Designing a nanobody against FlgB

An exposed phenylalanine, on a helix near the start of the chain, marks this site on FlgB, a flagellar basal body rod protein from Photobacterium. Everything said here about structures and binding comes from computational prediction, not measurement.

The target sequence is: MLDSTLGFFSSALAIREQQLSLVSANIANRDTPNYKARDLEFNDVLTKLLKSDENNKNTIMGDIKFRGEITPKLDGNTVNDALETSKFSEYTTDYQMALEMLTTTRDSRLAAIRGK

The starting nanobody is: QVQLVESGGGLVQPRGSLRLSCAASGFTFEYAVFSWYRQAPGKEREMVSTILPPSGLTNYSDSVKGRFTISRDNAKNTVYLHMNSLKPEDTAVYYCNANYRGLQPWGQGTQVTVSS

The two are predicted to dock like this:
């Protein structure tokens, strides 16, 4: 069982990984008629994951939302290439920071165990 | 140049309160993960609290949960640690840490002493 700090960062990392997957799919479908660009709402999903048990994890991670405030293209597609590219870069940075924090927390726990 | 400067430490009585500040410069403040760590004499540095961008979702170690509050003020580029119900066991040097795009700067630390 992960402690609360390890669980916090591992959950954040999982959400960022899923967000990167969704943004990649959005970019791949920029020319697909009626395709609606998708994402996860990071704050909502993380809050729910931190309050839930592991049995609900897949349901919470599946709570995909369409992007709001996007004017659809003539073919009904809502992918904005510039926005999705910007989100990919943003989420990549967020993923790396979550991984670094998880690694730092793990290493601190290991040092405490060994240095006692 | 990237810099974190802690302040607000001092001598305080048990059950007292103290607010630590961490002034940040040289990077995009609102996109960084900020953490407070502490190191008591003869012990390993331990994470106390973390605040995530952009949401401000927070996490606390079990030893301080319910007593300490981390917050951020993006307008002042400052992170705070509000410490209440202080115990002698909270005596340590408190360090501010940031994580942003592979940068992990540390402050020089501020001493908190809780006397009996």
């Amino acid at each position: 069982m992960l402690d609360s700090t390890l669980g916090f960062f591992s959950s954040a990392l999982a959400i960022r990984e899923q967000q990167l997957s969704l943004v990649s799919a959005n970019i791949a479908n920029r020319d697909t008629p009626n395709y609606k660009a998708r994402d996860l709402e990071f704050n909502d999903v993380l809050t729910k994951l931190l309050k839930s048990d592991e049995n609900n994890k897949n349901t919470i991670m599946g709570d995909i939302k369409f992007r709001g405030e996007i004017t659809p293209k003539l073919d009904g597609n809502t992918v904005n290439d510039a926005l999705e590219t910007s989100k990919f870069s943003e989420y990549t940075t967020d993923y790396q920071m979550a991984l670094e924090m998880l690694t730092t927390t793990r290493d601190s726990r290991l040092a405490a165990i060994r240095g006692k | 140049q990237v810099q974190l400067v802690e302040s607000g430490g001092g001598l305080v009585q048990p059950r007292g309160s103290l607010r630590l500040s961490c002034a940040a410069s040289g990077f995009t403040f609102e996109y960084a993960v900020f953490s407070w760590y502490r190191q008591a004499p003869g012990k390993e540095r331990e994470m106390v609290s973390t605040i995530l961008p952009p949401s401000g979702l927070t996490n606390y170690s079990d030893s301080v949960k319910g007593r300490f509050t981390i917050s951020r003020d993006n307008a002042k580029n400052t992170v705070y640690l509000h410490m209440n119900s202080l115990k002698p066991e909270d005596t340590a040097v408190y360090y501010c840490n940031a994580n942003y795009r592979g940068l992990q700067p540390w402050g020089q630390g501020t001493q908190v002493t809780v006397s009996s």

Numbering runs sequentially along each chain, not by an antibody scheme. Mutated residues always belong to the binder, and the residues they touch belong to the target. The starting design is the first running best.

What does Y31E+L52I+P54T+T58A do? Leu52 rests against Phe8 and Phe42, Tyr31 grazes Met97, Thr58 grazes Phe8, and Pro54 has no steady partner. Predicted binding is reduced, and no reliable pose emerges. Isoleucine branches closer to the backbone than leucine and may fit the two rings less well.

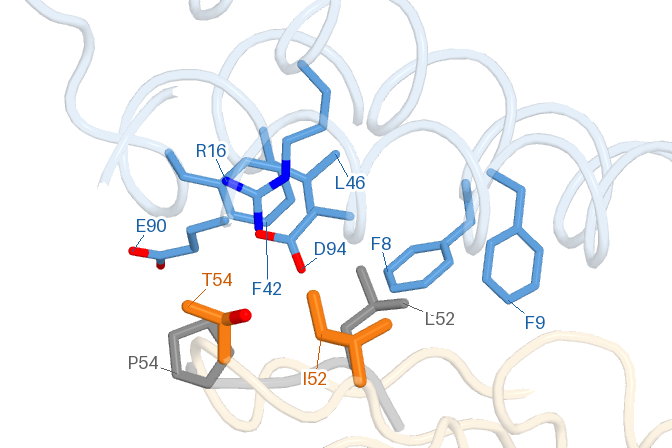
L52I and P54T near target Phe8, Phe42 and Asp94, with old side chains gray, new ones orange and target residues blue. Throughout, dashed lines are the polar contacts of just the one model drawn; the text goes by what most predictions agree on, which may be fewer bonds.

How about L52Y+S55A+L57R+R101H? Besides Leu52, this replaces Leu57, which lies against Asn43 and Leu46, Arg101, which meets Thr93, and the unengaged Ser55. The candidate ranks lower, with its placement uncertain. Trading two packed leucines for larger, more polar residues may spoil a greasy contact.

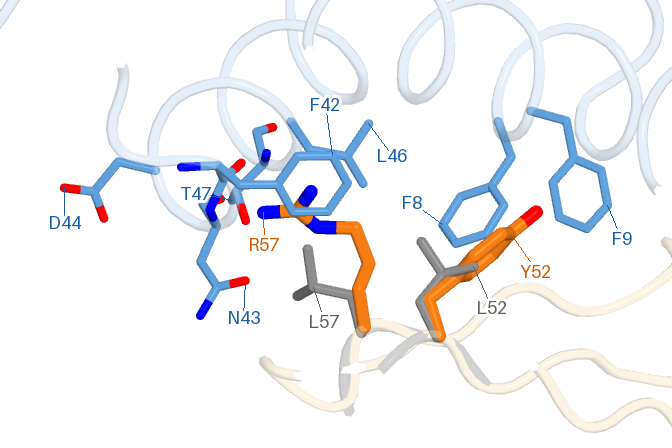
L52Y and L57R, overlaid on the earlier pose, with target Phe8, Phe42 and Leu46.

Can P54R+N99H+R101P help? Pro54 is free and Arg101 touches Thr93, while Asn99 sits against Met97, Glu100 and Met101 and hydrogen-bonds to the glutamate. The combination is predicted to impair binding. There is no dependable structure to inspect, but proline could distort the CDR3 loop.

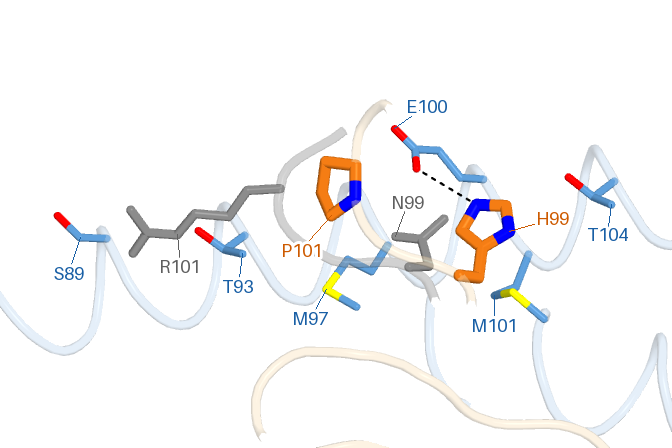
N99H and R101P with target Thr93, Met97, Glu100 and Met101.

What happens with T50F+S55Y? Thr50 contacts Phe9, and Ser55 has no regular partner. The modelled interaction gets weaker and the pose becomes doubtful. Aromatic rings often pair well, but the space occupied by a threonine may be too small for one.

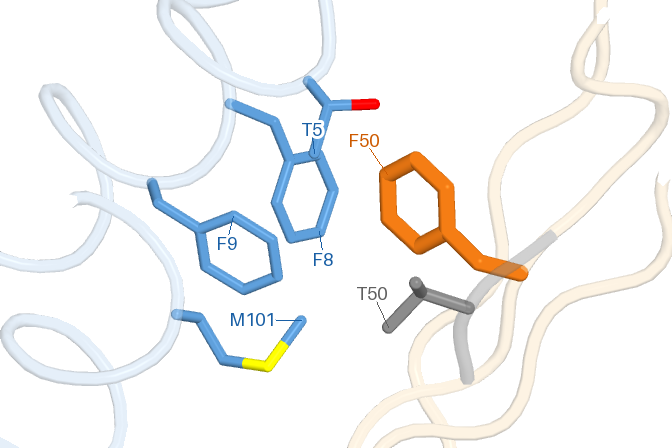
T50F with target Phe8 and Phe9.

Where does Y31D+V33I+L57R+T58A lead? Val33 nestles against Met97 and Met101, Leu57 meets Asn43 and Leu46, and Tyr31 and Thr58 only brush the target. The set is computed to be unfavorable, without a settled pose. Arginine again brings charge beside Leu46, one possible cause among four.

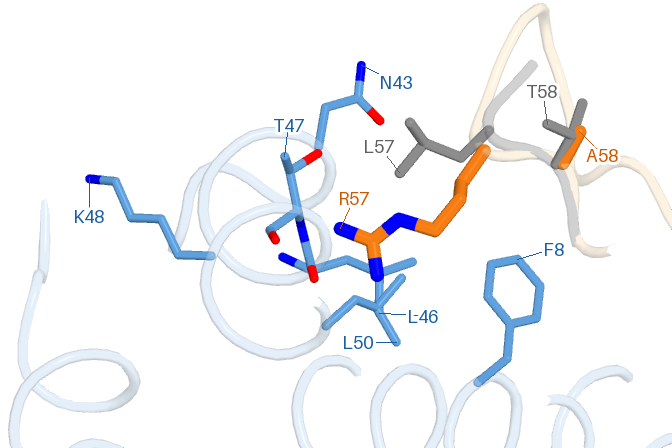
L57R and T58A, overlaid on the earlier pose, with target Phe8, Asn43 and Leu46.

And Y31D+P54R+L57V? Of the three old residues, only Leu57 makes substantial contact, with Asn43 and Leu46. This candidate ranks lower. Valine stays hydrophobic but has less reach, and with no trustworthy pose the contacts cannot explain the loss.

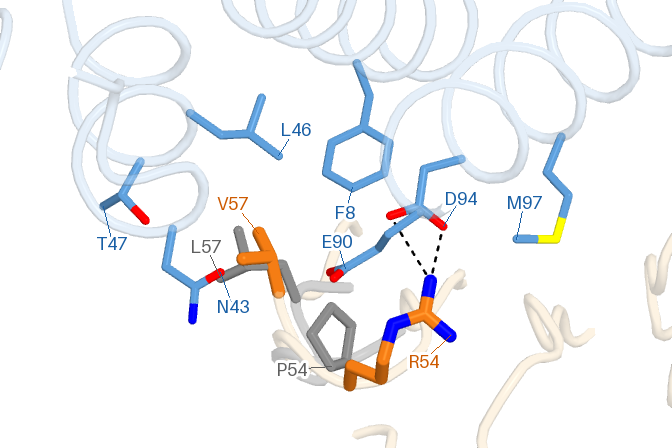
L57V and P54R with target Asn43, Leu46, Glu90 and Asp94.

What comes of Y31V+P54A? Tyr31 just reaches Met97, and Pro54 holds nothing steadily. Predicted binding is reduced, and the nanobody finds no clear position. Little direct contact is at stake, so a change in loop shape is only a guess.

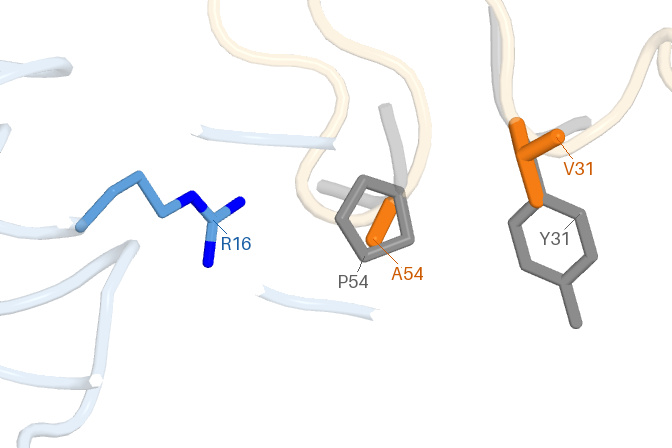
P54A and Y31V, overlaid on the earlier pose, with target Arg16.

How does S55N+L57V+R101P fare? Ser55 is unengaged, Leu57 lies on Asn43 and Leu46, and Arg101 on Thr93. The modelled interaction weakens, leaving no credible pose. Proline lacks arginine's reach and restricts the backbone, either of which could matter.

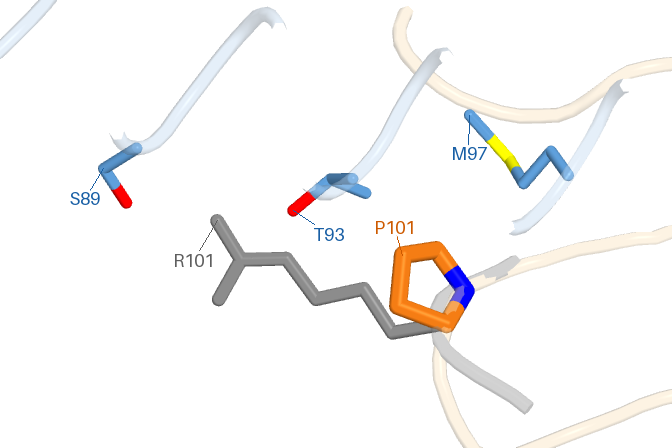
R101P, overlaid on the earlier pose, with target Thr93 and Met97.

What follows from Y31D+V33I+L57T+N99F? Tyr31, Val33 and Asn99 all face Met97, with Asn99 also bonded to Glu100, while Leu57 covers Asn43 and Leu46. These mutations are predicted to impair binding, and the pose is unresolved. Enlarging positions 33 and 99 together may crowd the methionines.

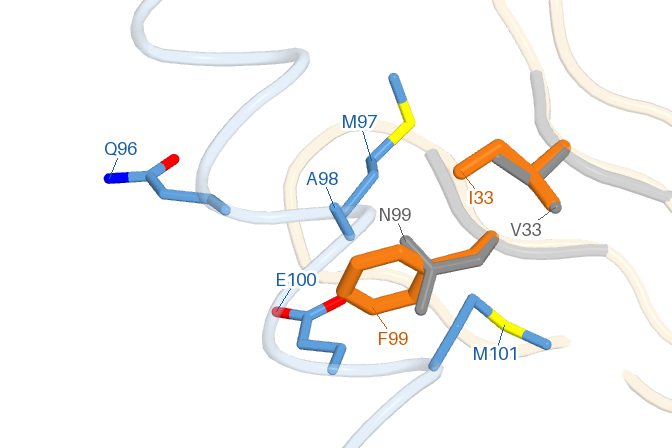
N99F and V33I, overlaid on the earlier pose, with target Met97, Glu100 and Met101.

What of Y31F+S35V+L52F+T58S? Leu52 packs against Phe8 and Phe42, whereas Tyr31, Ser35 and Thr58 skim Met97, Met101 and Phe8 respectively. The candidate ranks lower and has no firm placement. Leu52 is the only close contact altered, suggesting that shape matters there as well as hydrophobicity.

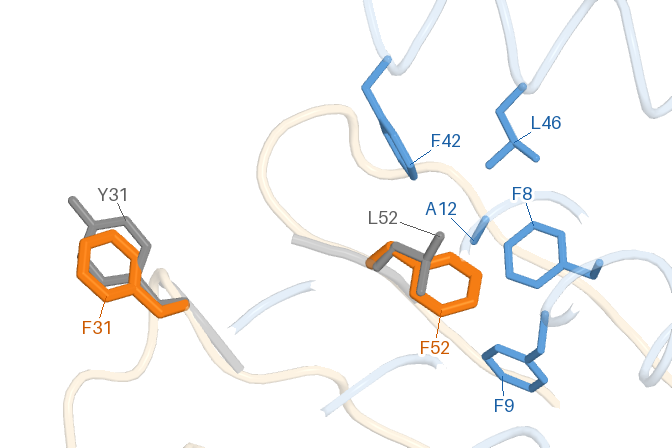
L52F and Y31F, overlaid on the earlier pose, with target Phe8, Phe9 and Phe42.

Does S35T+N59Q make a difference? Ser35 brushes Met101, and Asn59 leans on Phe8 while hydrogen-bonding to Thr5. The pair is computed to be unfavorable, with an unreliable pose. Each residue gains just one carbon, but that could be enough to misplace the amide at position 59.

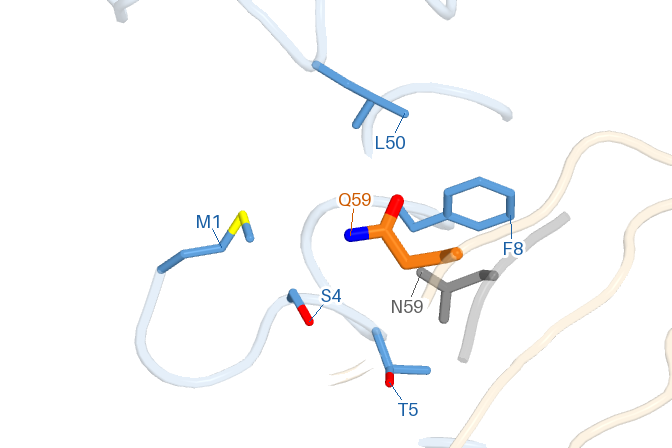
N59Q with target Thr5 and Phe8.

What about Y31I+N59L+N99L+R101H? The two asparagines hydrogen-bond to Thr5 and Glu100, Tyr31 grazes Met97, and Arg101 meets Thr93. Predicted binding is reduced, and no convincing complex forms. Leucine side chains cannot make either hydrogen bond, though the blame cannot be pinned on one mutation.

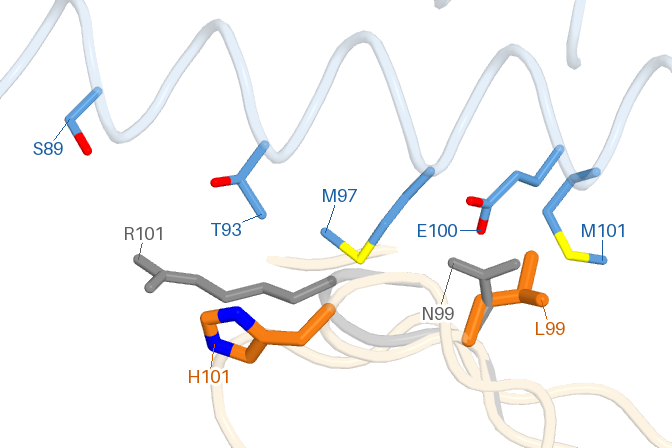
N99L and R101H, overlaid on the earlier pose, with target Thr93, Glu100 and Met101.

How does Y31D+P54R do? Tyr31 has only its light touch on Met97, and Pro54 has no lasting contact. The pair is predicted to improve binding and becomes the running best. Arg54 forms a salt bridge with Asp94, Asp31 still grazes Met97, and the binder's Gln104 gains a hydrogen bond to the target's Thr104. The new charge pair is the likeliest reason. These same mutations ranked lower with L57V added, so that shortening appears costly in this setting.

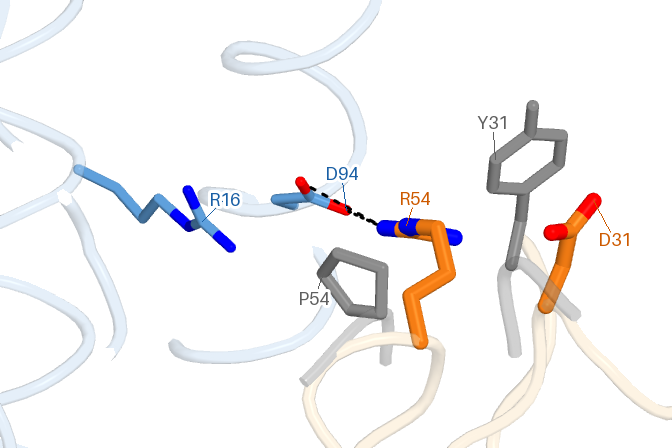
P54R and Y31D with target Arg16 and Asp94.

What does D31N+V33I+L57V+T58A bring? Asp31 brushes Met97, Val33 sits on Met97 and Met101, Leu57 on Asn43 and Leu46, and Thr58 skims Phe8. The modelled interaction gets stronger, and all four are carried forward. Val57 keeps both partners and adds Phe8, while the other three keep their contacts. The binder's Asn59 and Gln104 lose their hydrogen bonds to the target. Better hydrophobic packing may outweigh that loss, and the effect of valine at 57 seems to depend on its companions.

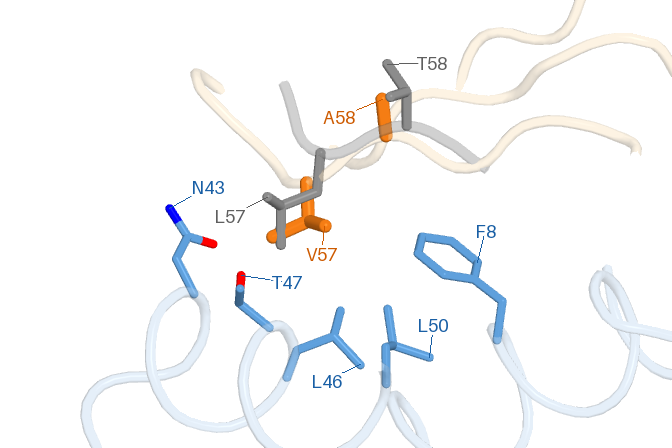
L57V and T58A with target Phe8, Asn43 and Leu46.

Where does L52I+P53I+N59S+N99Y land? Leu52 touches Phe8 and Phe42, Pro53 grazes Asp94 and Met97, Asn59 rests on Phe8, and Asn99 bonds to Glu100 beside Met101. It ranks far lower than the running best, with no dependable pose. Disturbing two contacts with Phe8 while adding a ring by the methionines may upset both patches.

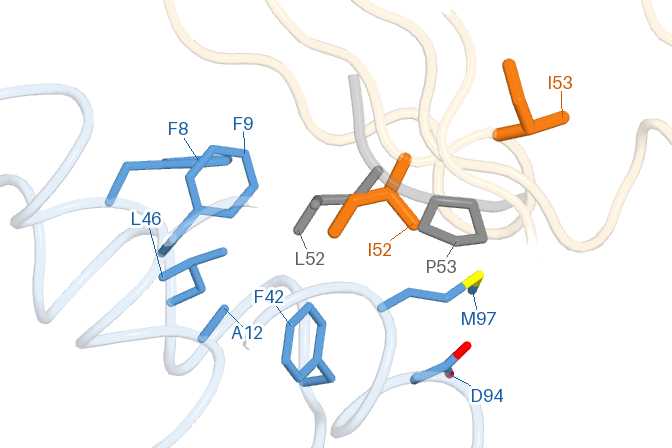
L52I and P53I, overlaid on the earlier pose, with target Phe8, Phe42 and Met97.

What is the effect of N31D+R101P? Asn31 lightly touches Met97, and Arg101 lies against Thr93. Predicted binding is sharply reduced, and the pose is no longer reliable. Aspartate at 31 belonged to an earlier running best, so suspicion falls on the proline and what it does to CDR3.

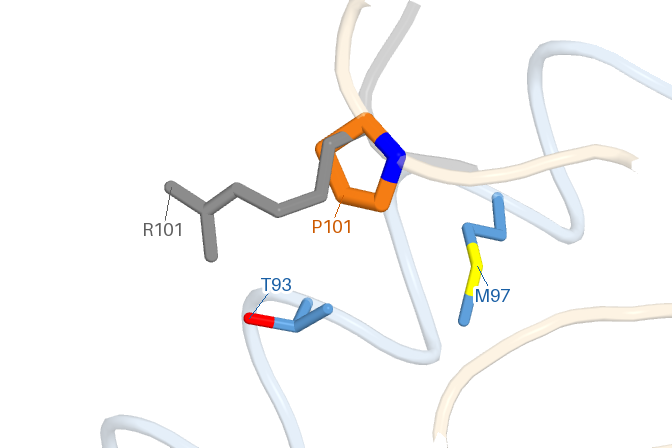
R101P with target Thr93 and Met97.

How does T50V+S55N+N99L turn out? Thr50 now contacts Phe8 and Phe9, Ser55 has a backbone hydrogen bond with Asn43, and Asn99 bonds to Glu100 and touches Met101. The trio is computed to be favorable and becomes the running best. Val50 keeps both rings, Asn55 only brushes Asn43, and Leu99 packs against Met97, Glu100 and Met101. Swapping polar groups for similarly sized hydrocarbon plausibly suits these greasy surfaces, despite two lost hydrogen bonds. Leu99 appeared in a lower-ranked candidate too, so context matters.

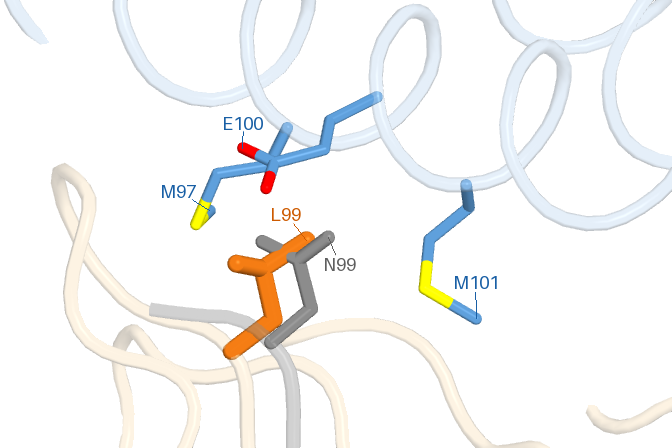
N99L with target Met97, Glu100 and Met101.

What happens with N31I+V50F+Q104R? Val50 sits against Phe8 and Phe9, Asn31 grazes Met97, and the binder's Gln104 grazes Glu100. The modelled interaction gets much weaker, without a clear pose, so the running best stands. Both candidates with phenylalanine at 50 have lost ground, which points to limited room there.

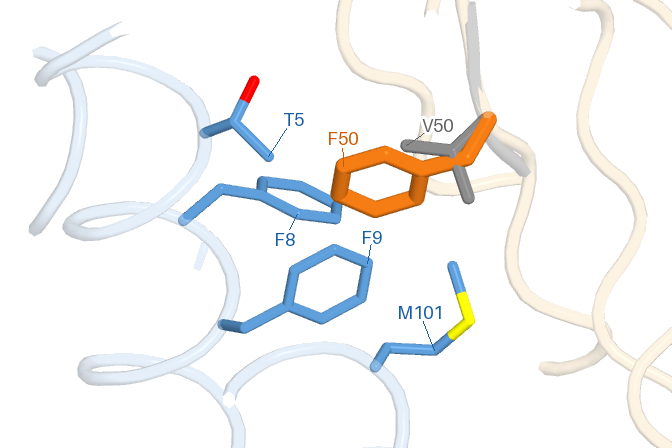
V50F, overlaid on the earlier pose, with target Phe8 and Phe9.

The overall best carries Y31N+V33I+T50V+P54R+S55N+L57V+T58A+N99L. It ranks far higher than the start, and its interface is predicted with confidence.

Its sequence is: QVQLVESGGGLVQPRGSLRLSCAASGFTFENAIFSWYRQAPGKEREMVSVILPRNGVANYSDSVKGRFTISRDNAKNTVYLHMNSLKPEDTAVYYCNALYRGLQPWGQGTQVTVSS

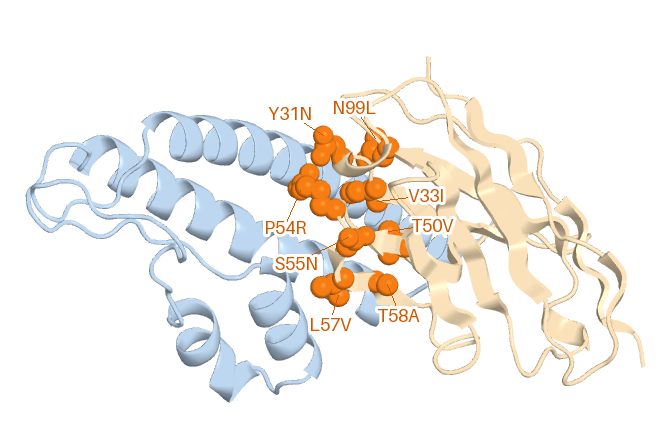
The final complex, with the target pale blue, the binder pale orange and the changed side chains as orange spheres.

What does this target want from a binder? The predictions favor compact aliphatic side chains on two hydrophobic patches. The binder's Val50, Leu52 and Val57, helped by Asn59, gather around the target's Phe8 and between them also cover Phe9, Phe42 and Leu46. Its Ile33 and Leu99 cover the target's Met97 and Met101. A long, positive side chain suits position 54, where arginine pairs with the target's Glu90 and Asp94 despite the like charge of its Arg16 nearby. The binder's Arg101 stays against Thr93.

The predictions argue against rings at binder positions 50, 52 and 99, arginine at 57, and proline or histidine at 101, and no candidate that replaces Leu52 or Asn59 ranks higher. Because mutations always come in groups, these are patterns and not proof about any single residue. Overall, the predictions favor snug packing and a well-placed salt bridge, even at the price of some hydrogen bonds.